Mutating a nanobody against a Theileria orientalis NifU domain protein

A tyrosine at the end of a helix marked the site, offering both an aromatic ring and backbone groups for hydrogen bonding. The target was the NIF system FeS cluster assembly NifU C-terminal domain-containing protein of Theileria orientalis, possibly a single domain of it. Every structure and binding outcome here was computed by a prediction model, and none was measured.

Target sequence: MRPFRGFSSKAVIPESYSEQETEVVESIKMLIEKRIRPVIQQDGGDVSFVSYDPSTVGYVYVKLSGACVGCVQSDITLKHMIQGMLCHYLDEITAVYSVDDDNNIITSSSANY

Starting nanobody (VHH, 118 residues): QVQLVEYGGGSVQAGGYLRLSCVASGSIDSFFTMGWYRQAPGKERELVASILFYDKTRYADSVKGRFTISRDNAKNTVYLQMNSLKPEDTAVYYCAASRSLRRRYAYWGQGTQVTVSS

Predicted complex (target, then binder):
Amino acid sequence: MRPFRGFSSKAVIPESYSEQETEVVESIKMLIEKRIRPVIQQDGGDVSFVSYDPSTVGYVYVKLSGACVGCVQSDITLKHMIQGMLCHYLDEITAVYSVDDDNNIITSSSANY
Amino acid sequence: QVQLVEYGGGSVQAGGYLRLSCVASGSIDSFFTMGWYRQAPGKERELVASILFYDKTRYADSVKGRFTISRDNAKNTVYLQMNSLKPEDTAVYYCAASRSLRRRYAYWGQGTQVTVSS
Repeated sequence: MRPFRGFSSKAVIPESYSEQETEVVESIKMLIEKRIRPVIQQDGGDVSFVSYDPSTVGYVYVKLSGACVGCVQSDITLKHMIQGMLCHYLDEITAVYSVDDDNNIITSSSANY
Repeated sequence: QVQLVEYGGGSVQAGGYLRLSCVASGSIDSFFTMGWYRQAPGKERELVASILFYDKTRYADSVKGRFTISRDNAKNTVYLQMNSLKPEDTAVYYCAASRSLRRRYAYWGQGTQVTVSS
């Protein structure tokens, strides 16, 4: 159905979470606040949680801000660092994506085939 | 490989108190969850209290209001303050840890005996 060639899609924002999913969301937010933001802020950036999609694959959507936002290399590095940190502690998480103010997934055209 | 060692067990009279310590040989920052379990003779091991890396705690109903779990990351130590002890609290107490929110606890201490006399 949809073409698979580097197009972006929107973040999934569930209307509600189950009790177990709420615990995962709380854990994501606390990891971001206590373990991730301090590292990113050392470089003049910031990160905030947008949503968690608990579907079969487990995605987290975040918003990046600050001095390094918009540099393709910096965004790739930050995404991989955040993903590595979250996945280390939460088996429920498969990947992290950054989004813009309209919740569109920000890509660096890396999905071309 | 991180090792966990329990301290502070002993014998006390009912209504007394004890403080257990669980000292890790390495940083506890790598653990997402730490907790205390106990096993009385002839019974299955049961959760007493747990603490997440951001200090959210859970307690078994039988110990709520009497026991308090806490931790000190600088000392790589998790504590269990046990107040208003009852003979039913007599057990071997084990410290345990997990690296993730939902995985089974993979790290266990050897246990410390707590005995509460009438």

Numbering ran sequentially along each chain, without an antibody scheme. At the start, binder F32 in CDR1 and S100 in CDR3 lay against that tyrosine, target Y89, while binder L101 formed a backbone hydrogen bond with it. In CDR2, F53 and Y54 together covered target M30, L31, K34 and R35.

Step 1 mutated S to L at position 100 in CDR3. Predicted affinity went up, and the variant became the incumbent, the design on which further mutations were made. Serine had touched target Y89, whereas leucine reached D91 as well, and binder R99 gained packing and a hydrogen bond with target H88. A nonpolar side chain plausibly suited the tyrosine ring better than a hydroxyl did.

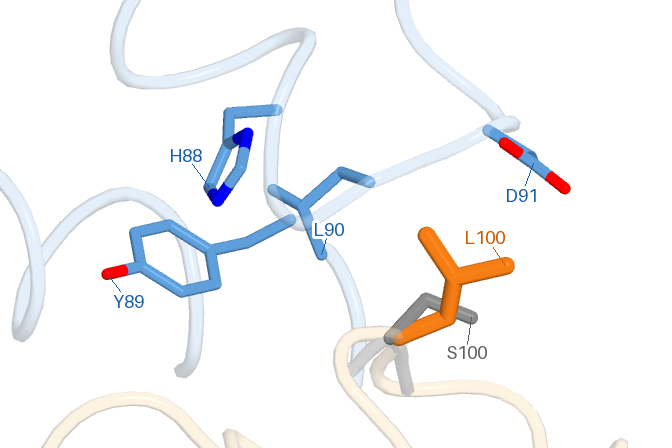
S to L at position 100, with the old side chain in gray, the new one in orange, and target H88, Y89, L90 and D91 in blue. These views use one predicted model apiece and draw its polar contacts as dashes; a bond that most other predictions lack is treated as absent in the text.

Step 2 mutated R to G at position 102 in CDR3. Modelled binding strength seemed far lower than for the incumbent. Arginine had lain against target E92 and formed a salt bridge with it, and the variant could not be placed reliably. The lost charge and a looser loop were both possible causes.

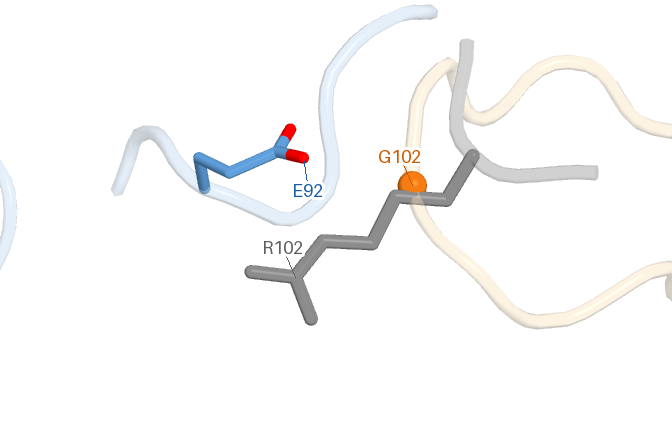
R to G at position 102, beside target E92.

Step 3 mutated Y to D at position 54 in CDR2. This was expected to weaken the complex greatly. Tyrosine had rested on target S27 and M30, but with aspartate no dependable binding mode emerged. A short, charged side chain was probably a poor partner for methionine.

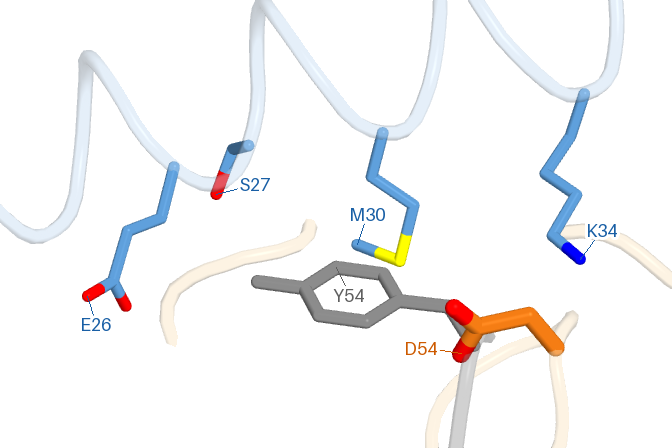
Y to D at position 54, with target E26, S27, M30 and K34.

Step 4 mutated Y to M at position 54. The binder's predicted hold was much weaker, and its placement was uncertain. Methionine is hydrophobic but flexible, so covering target S27 and M30 apparently took more than nonpolar character.

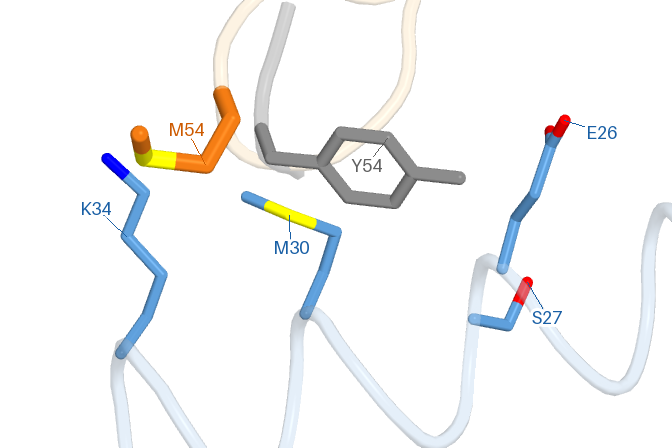
Y to M at position 54, overlaid on the earlier pose near target S27 and M30.

Step 5 mutated F to T at position 32 in CDR1. Predicted affinity fell sharply. Phenylalanine had spanned target S27, L31 and Y89, and the variant gave no trustworthy complex. Threonine was probably too small and polar to bridge those residues.

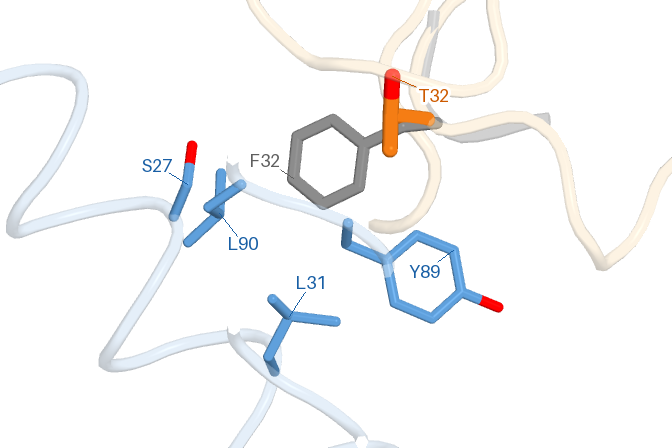
F to T at position 32, with target S27, L31, Y89 and L90.

Step 6 combined F to M at position 53 with Y to R at position 54. Computed binding seemed far weaker than the incumbent's. The two CDR2 rings had covered target S27, M30, L31, K34 and R35, and without them the binder's position was unresolved. Lost packing or a positive charge near K34 and R35 could have contributed.

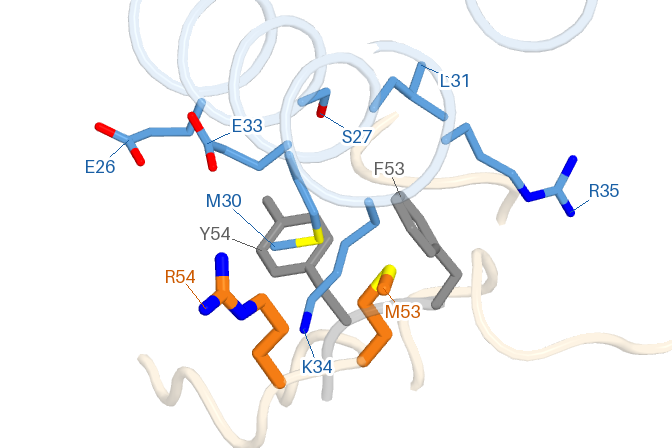
F to M at position 53 and Y to R at position 54, with target M30, L31, K34 and R35.

Step 7 combined S to Y at position 30 in CDR1 with F to V at position 53 in CDR2. The pair was expected to strengthen the complex and was carried forward. Serine had only grazed target Y89, while the new tyrosine lay against H88, with a backbone hydrogen bond to it. Valine gave up phenylalanine's packing on target M30, L31, K34 and R35 for contact with Y89 and a backbone hydrogen bond to R35.

Binder D29 exchanged its backbone hydrogen bond to target R35 for a salt bridge and gained a backbone hydrogen bond to Y89. Binder Y54 took over target L31 from F32, and binder R58 lost its salt bridge to target E23. The loops appeared to have reseated, and neither mutation could be credited alone.

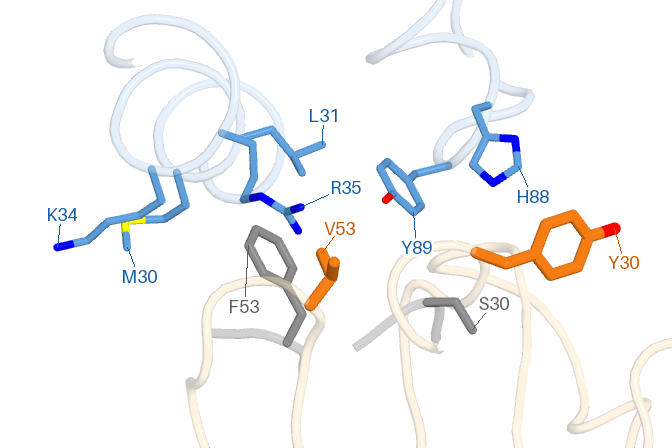
S to Y at position 30 and F to V at position 53, with target M30, L31, K34, R35, H88 and Y89.

Step 8 combined V to F at position 53 with Y to W at position 54. The modelled hold on the target was weaker. Phenylalanine resumed its former contacts, while tryptophan lay on target E26, S27 and M30 in place of M30, L31 and K34. Binder F32 regained target L31, and binder R71 no longer sat close to the like charge of target R35. However, the backbone hydrogen bonds from binder positions 53 and 30 to target R35 and H88 disappeared, which may have outweighed those gains.

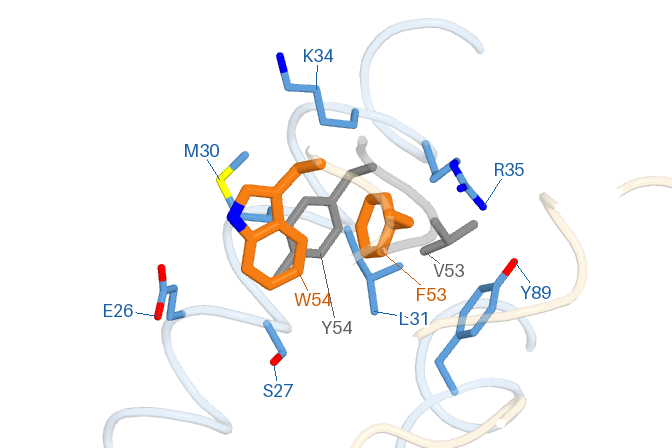
V to F at position 53 and Y to W at position 54, with target E26, S27, M30, L31, K34 and R35.

Step 9 combined D to S at position 29 in CDR1 with R to G at position 99 in CDR3. Predicted affinity dropped steeply. Aspartate had bonded to target R35 and Y89, and arginine had held target H88 by packing and a hydrogen bond. No reliable arrangement remained, and the two effects could not be separated.

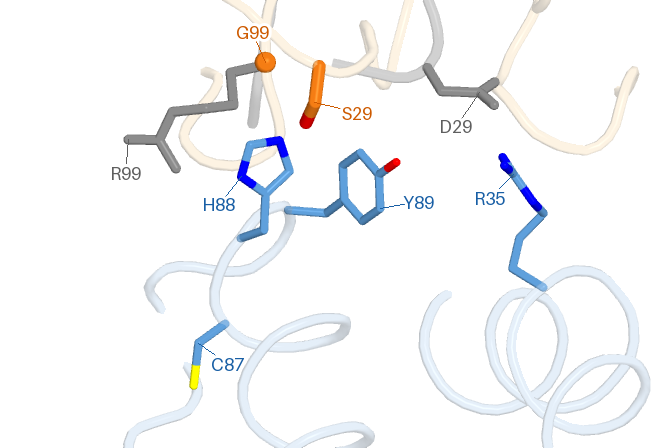
D to S at position 29 and R to G at position 99, overlaid on the earlier pose near target R35, H88 and Y89.

Step 10 mutated Y to G at position 54. Modelled binding strength seemed far below the incumbent's. The ring had covered target M30, L31 and K34, and the variant found no convincing placement, presumably because glycine left nothing to fill that space.

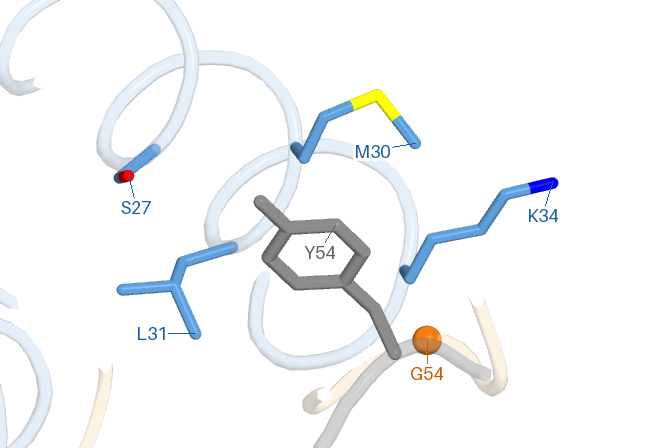
Y to G at position 54, overlaid on the earlier pose near target M30, L31 and K34.

Step 11 combined Y to A at position 30 with F to Y at position 32, both in CDR1. These were expected to weaken the complex severely. Alanine lost the contacts with target H88 and made a backbone hydrogen bond to Y89, while the new tyrosine stayed on Y89 and hydrogen bonded to S27. Binder D29 moved against target H88 but lost its bonds to R35 and Y89, and binder V53 lost its bond to R35. The new contacts apparently did not repay the disrupted network.

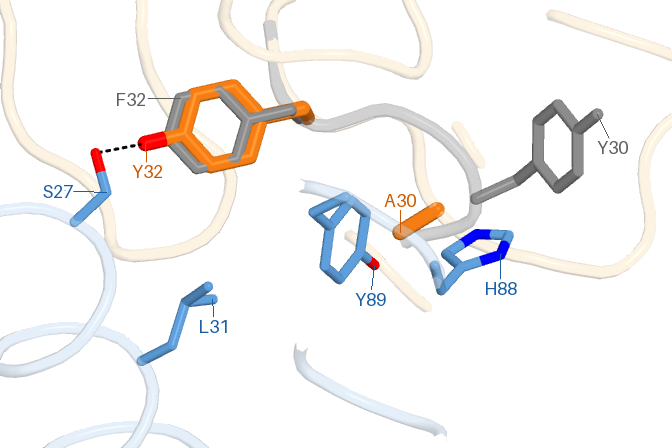
Y to A at position 30 and F to Y at position 32, with target S27, L31, H88 and Y89.

Step 12 combined Y to V at position 54 with L to W at position 100. The computed hold was much weaker. Valine still touched target M30, L31 and K34. Tryptophan kept target Y89 and D91, adding L90 and a hydrogen bond to the H88 backbone. The contacts did not explain the loss.

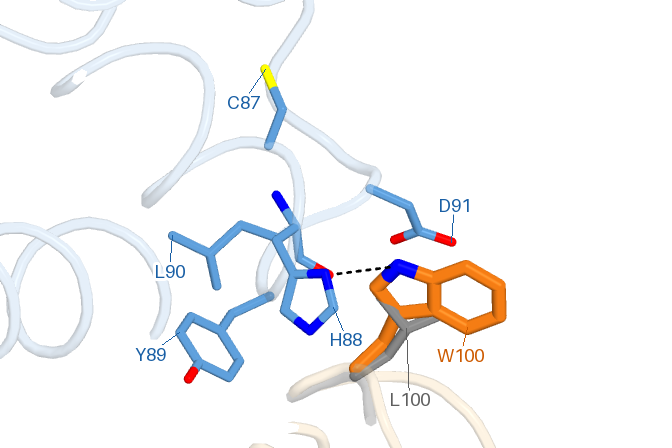
L to W at position 100, with target H88, Y89, L90 and D91.

Step 13 mutated L to A at position 100. Predicted affinity rose, making this the incumbent. Alanine kept target Y89 but released D91, which formed a salt bridge with binder R99. Binder R102 lost its packing against target E92 and gained a salt bridge to E23. Alanine may have preserved the nonpolar contact while leaving the arginines room to pair.

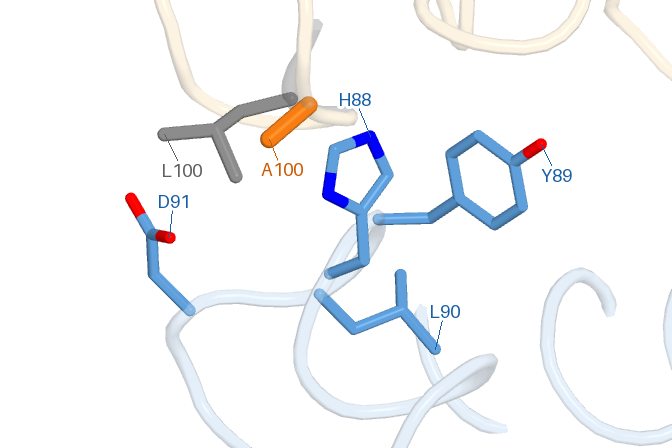
L to A at position 100, with target H88, Y89, L90 and D91.

Step 14 mutated D to T at position 29. Modelled binding seemed about level with the incumbent, which was retained. Threonine kept the backbone hydrogen bond to target Y89 and replaced the R35 salt bridge with packing, suggesting that the charge was dispensable.

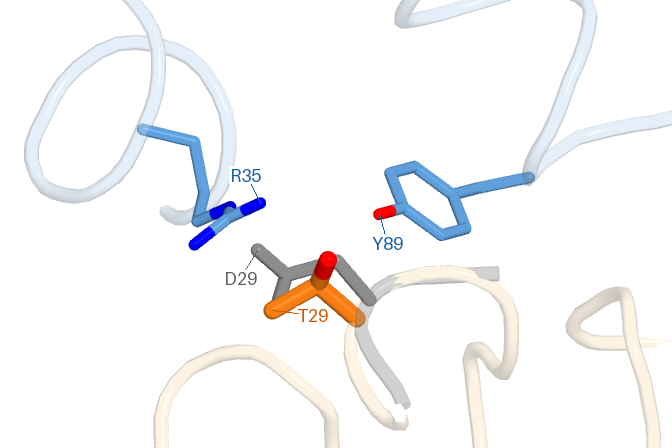
D to T at position 29, with target R35 and Y89.

Step 15 combined F to L at position 32 with R to Y at position 99. The complex was expected to be far weaker. Phenylalanine had touched target S27 and Y89, and arginine had engaged H88 and D91. The variant had no dependable pose, and losing either the ring at 32 or the charge at 99 could have been responsible.

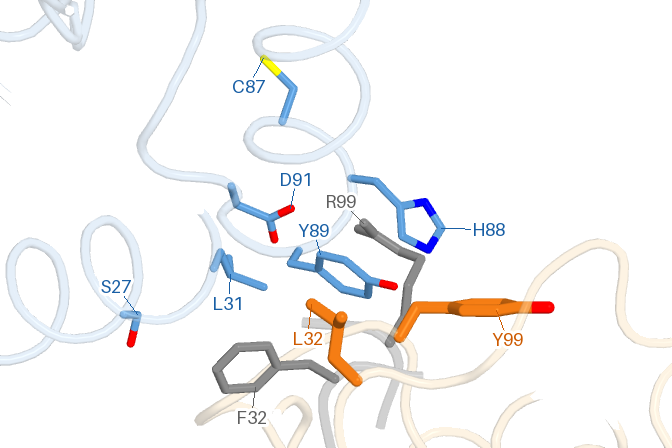
F to L at position 32 and R to Y at position 99, overlaid on the earlier pose near target S27, H88, Y89 and D91.

Step 16 mutated R to I at position 102. The predicted hold was far weaker, with no clear binding mode. Arginine had formed salt bridges with target E23 and E92 and a hydrogen bond to the Q20 backbone. Together with the glycine result, this pointed to a need for a long, positive side chain.

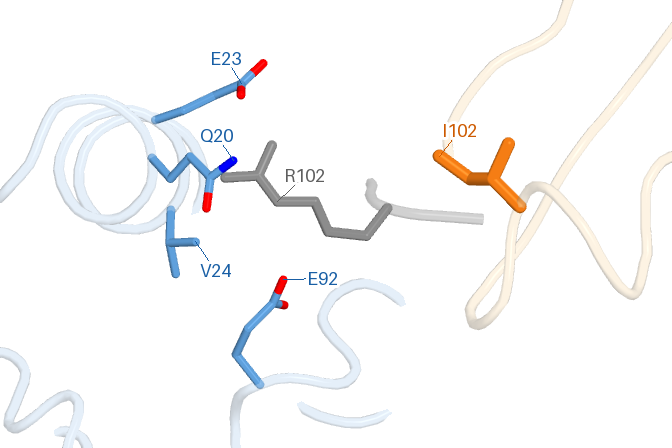
R to I at position 102, overlaid on the earlier pose near target Q20, E23, V24 and E92.

Step 17 mutated A to D at position 100. Predicted affinity went down sharply. Alanine had sat against target Y89, and the variant could not be positioned with confidence. A carboxylate probably fitted poorly beside that ring and the acidic target D91.

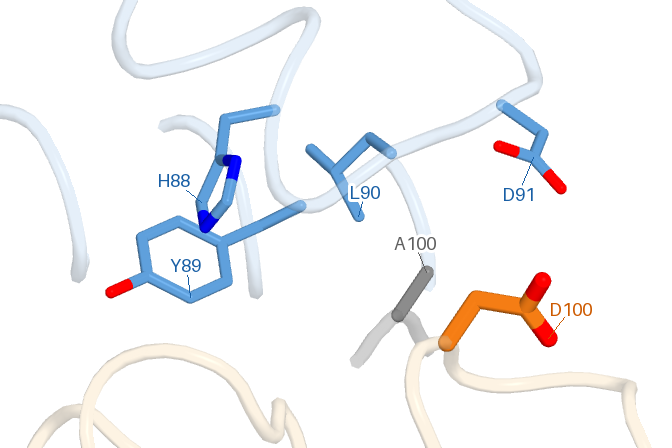
A to D at position 100, with target H88, Y89, L90 and D91.

The best design came from step 13. Relative to the start, it carried S to Y at position 30, F to V at position 53 and S to A at position 100. Its predicted binding was far better, and its interface was modelled with confidence.

Final sequence: QVQLVEYGGGSVQAGGYLRLSCVASGSIDYFFTMGWYRQAPGKERELVASILVYDKTRYADSVKGRFTISRDNAKNTVYLQMNSLKPEDTAVYYCAASRALRRRYAYWGQGTQVTVSS

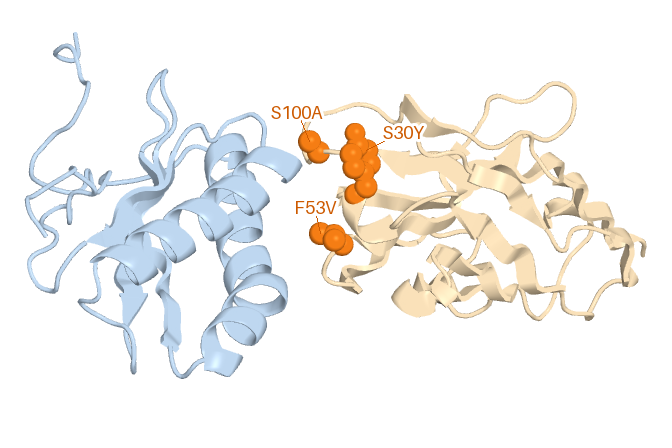
The final complex, with the target in pale blue, the binder in pale orange and the side chains that differ from the start as orange spheres.

The predictions favored a binder that surrounded target H88 and Y89. Binder Y30 and R99 lay on the histidine, F32, V53 and A100 lay on the tyrosine, and L101 paired with its backbone, although Y30 and V53 were supported only as a pair. They also favored tyrosine at binder position 54 over target M30, L31 and K34, and arginines at 99, 102 and 103 facing target D91, E23 and E92. Position 100 did best with a small nonpolar side chain, and position 29 accepted aspartate or threonine. The predictions argued against giving up F32, Y54 or R102, and against placing a negative charge at position 100.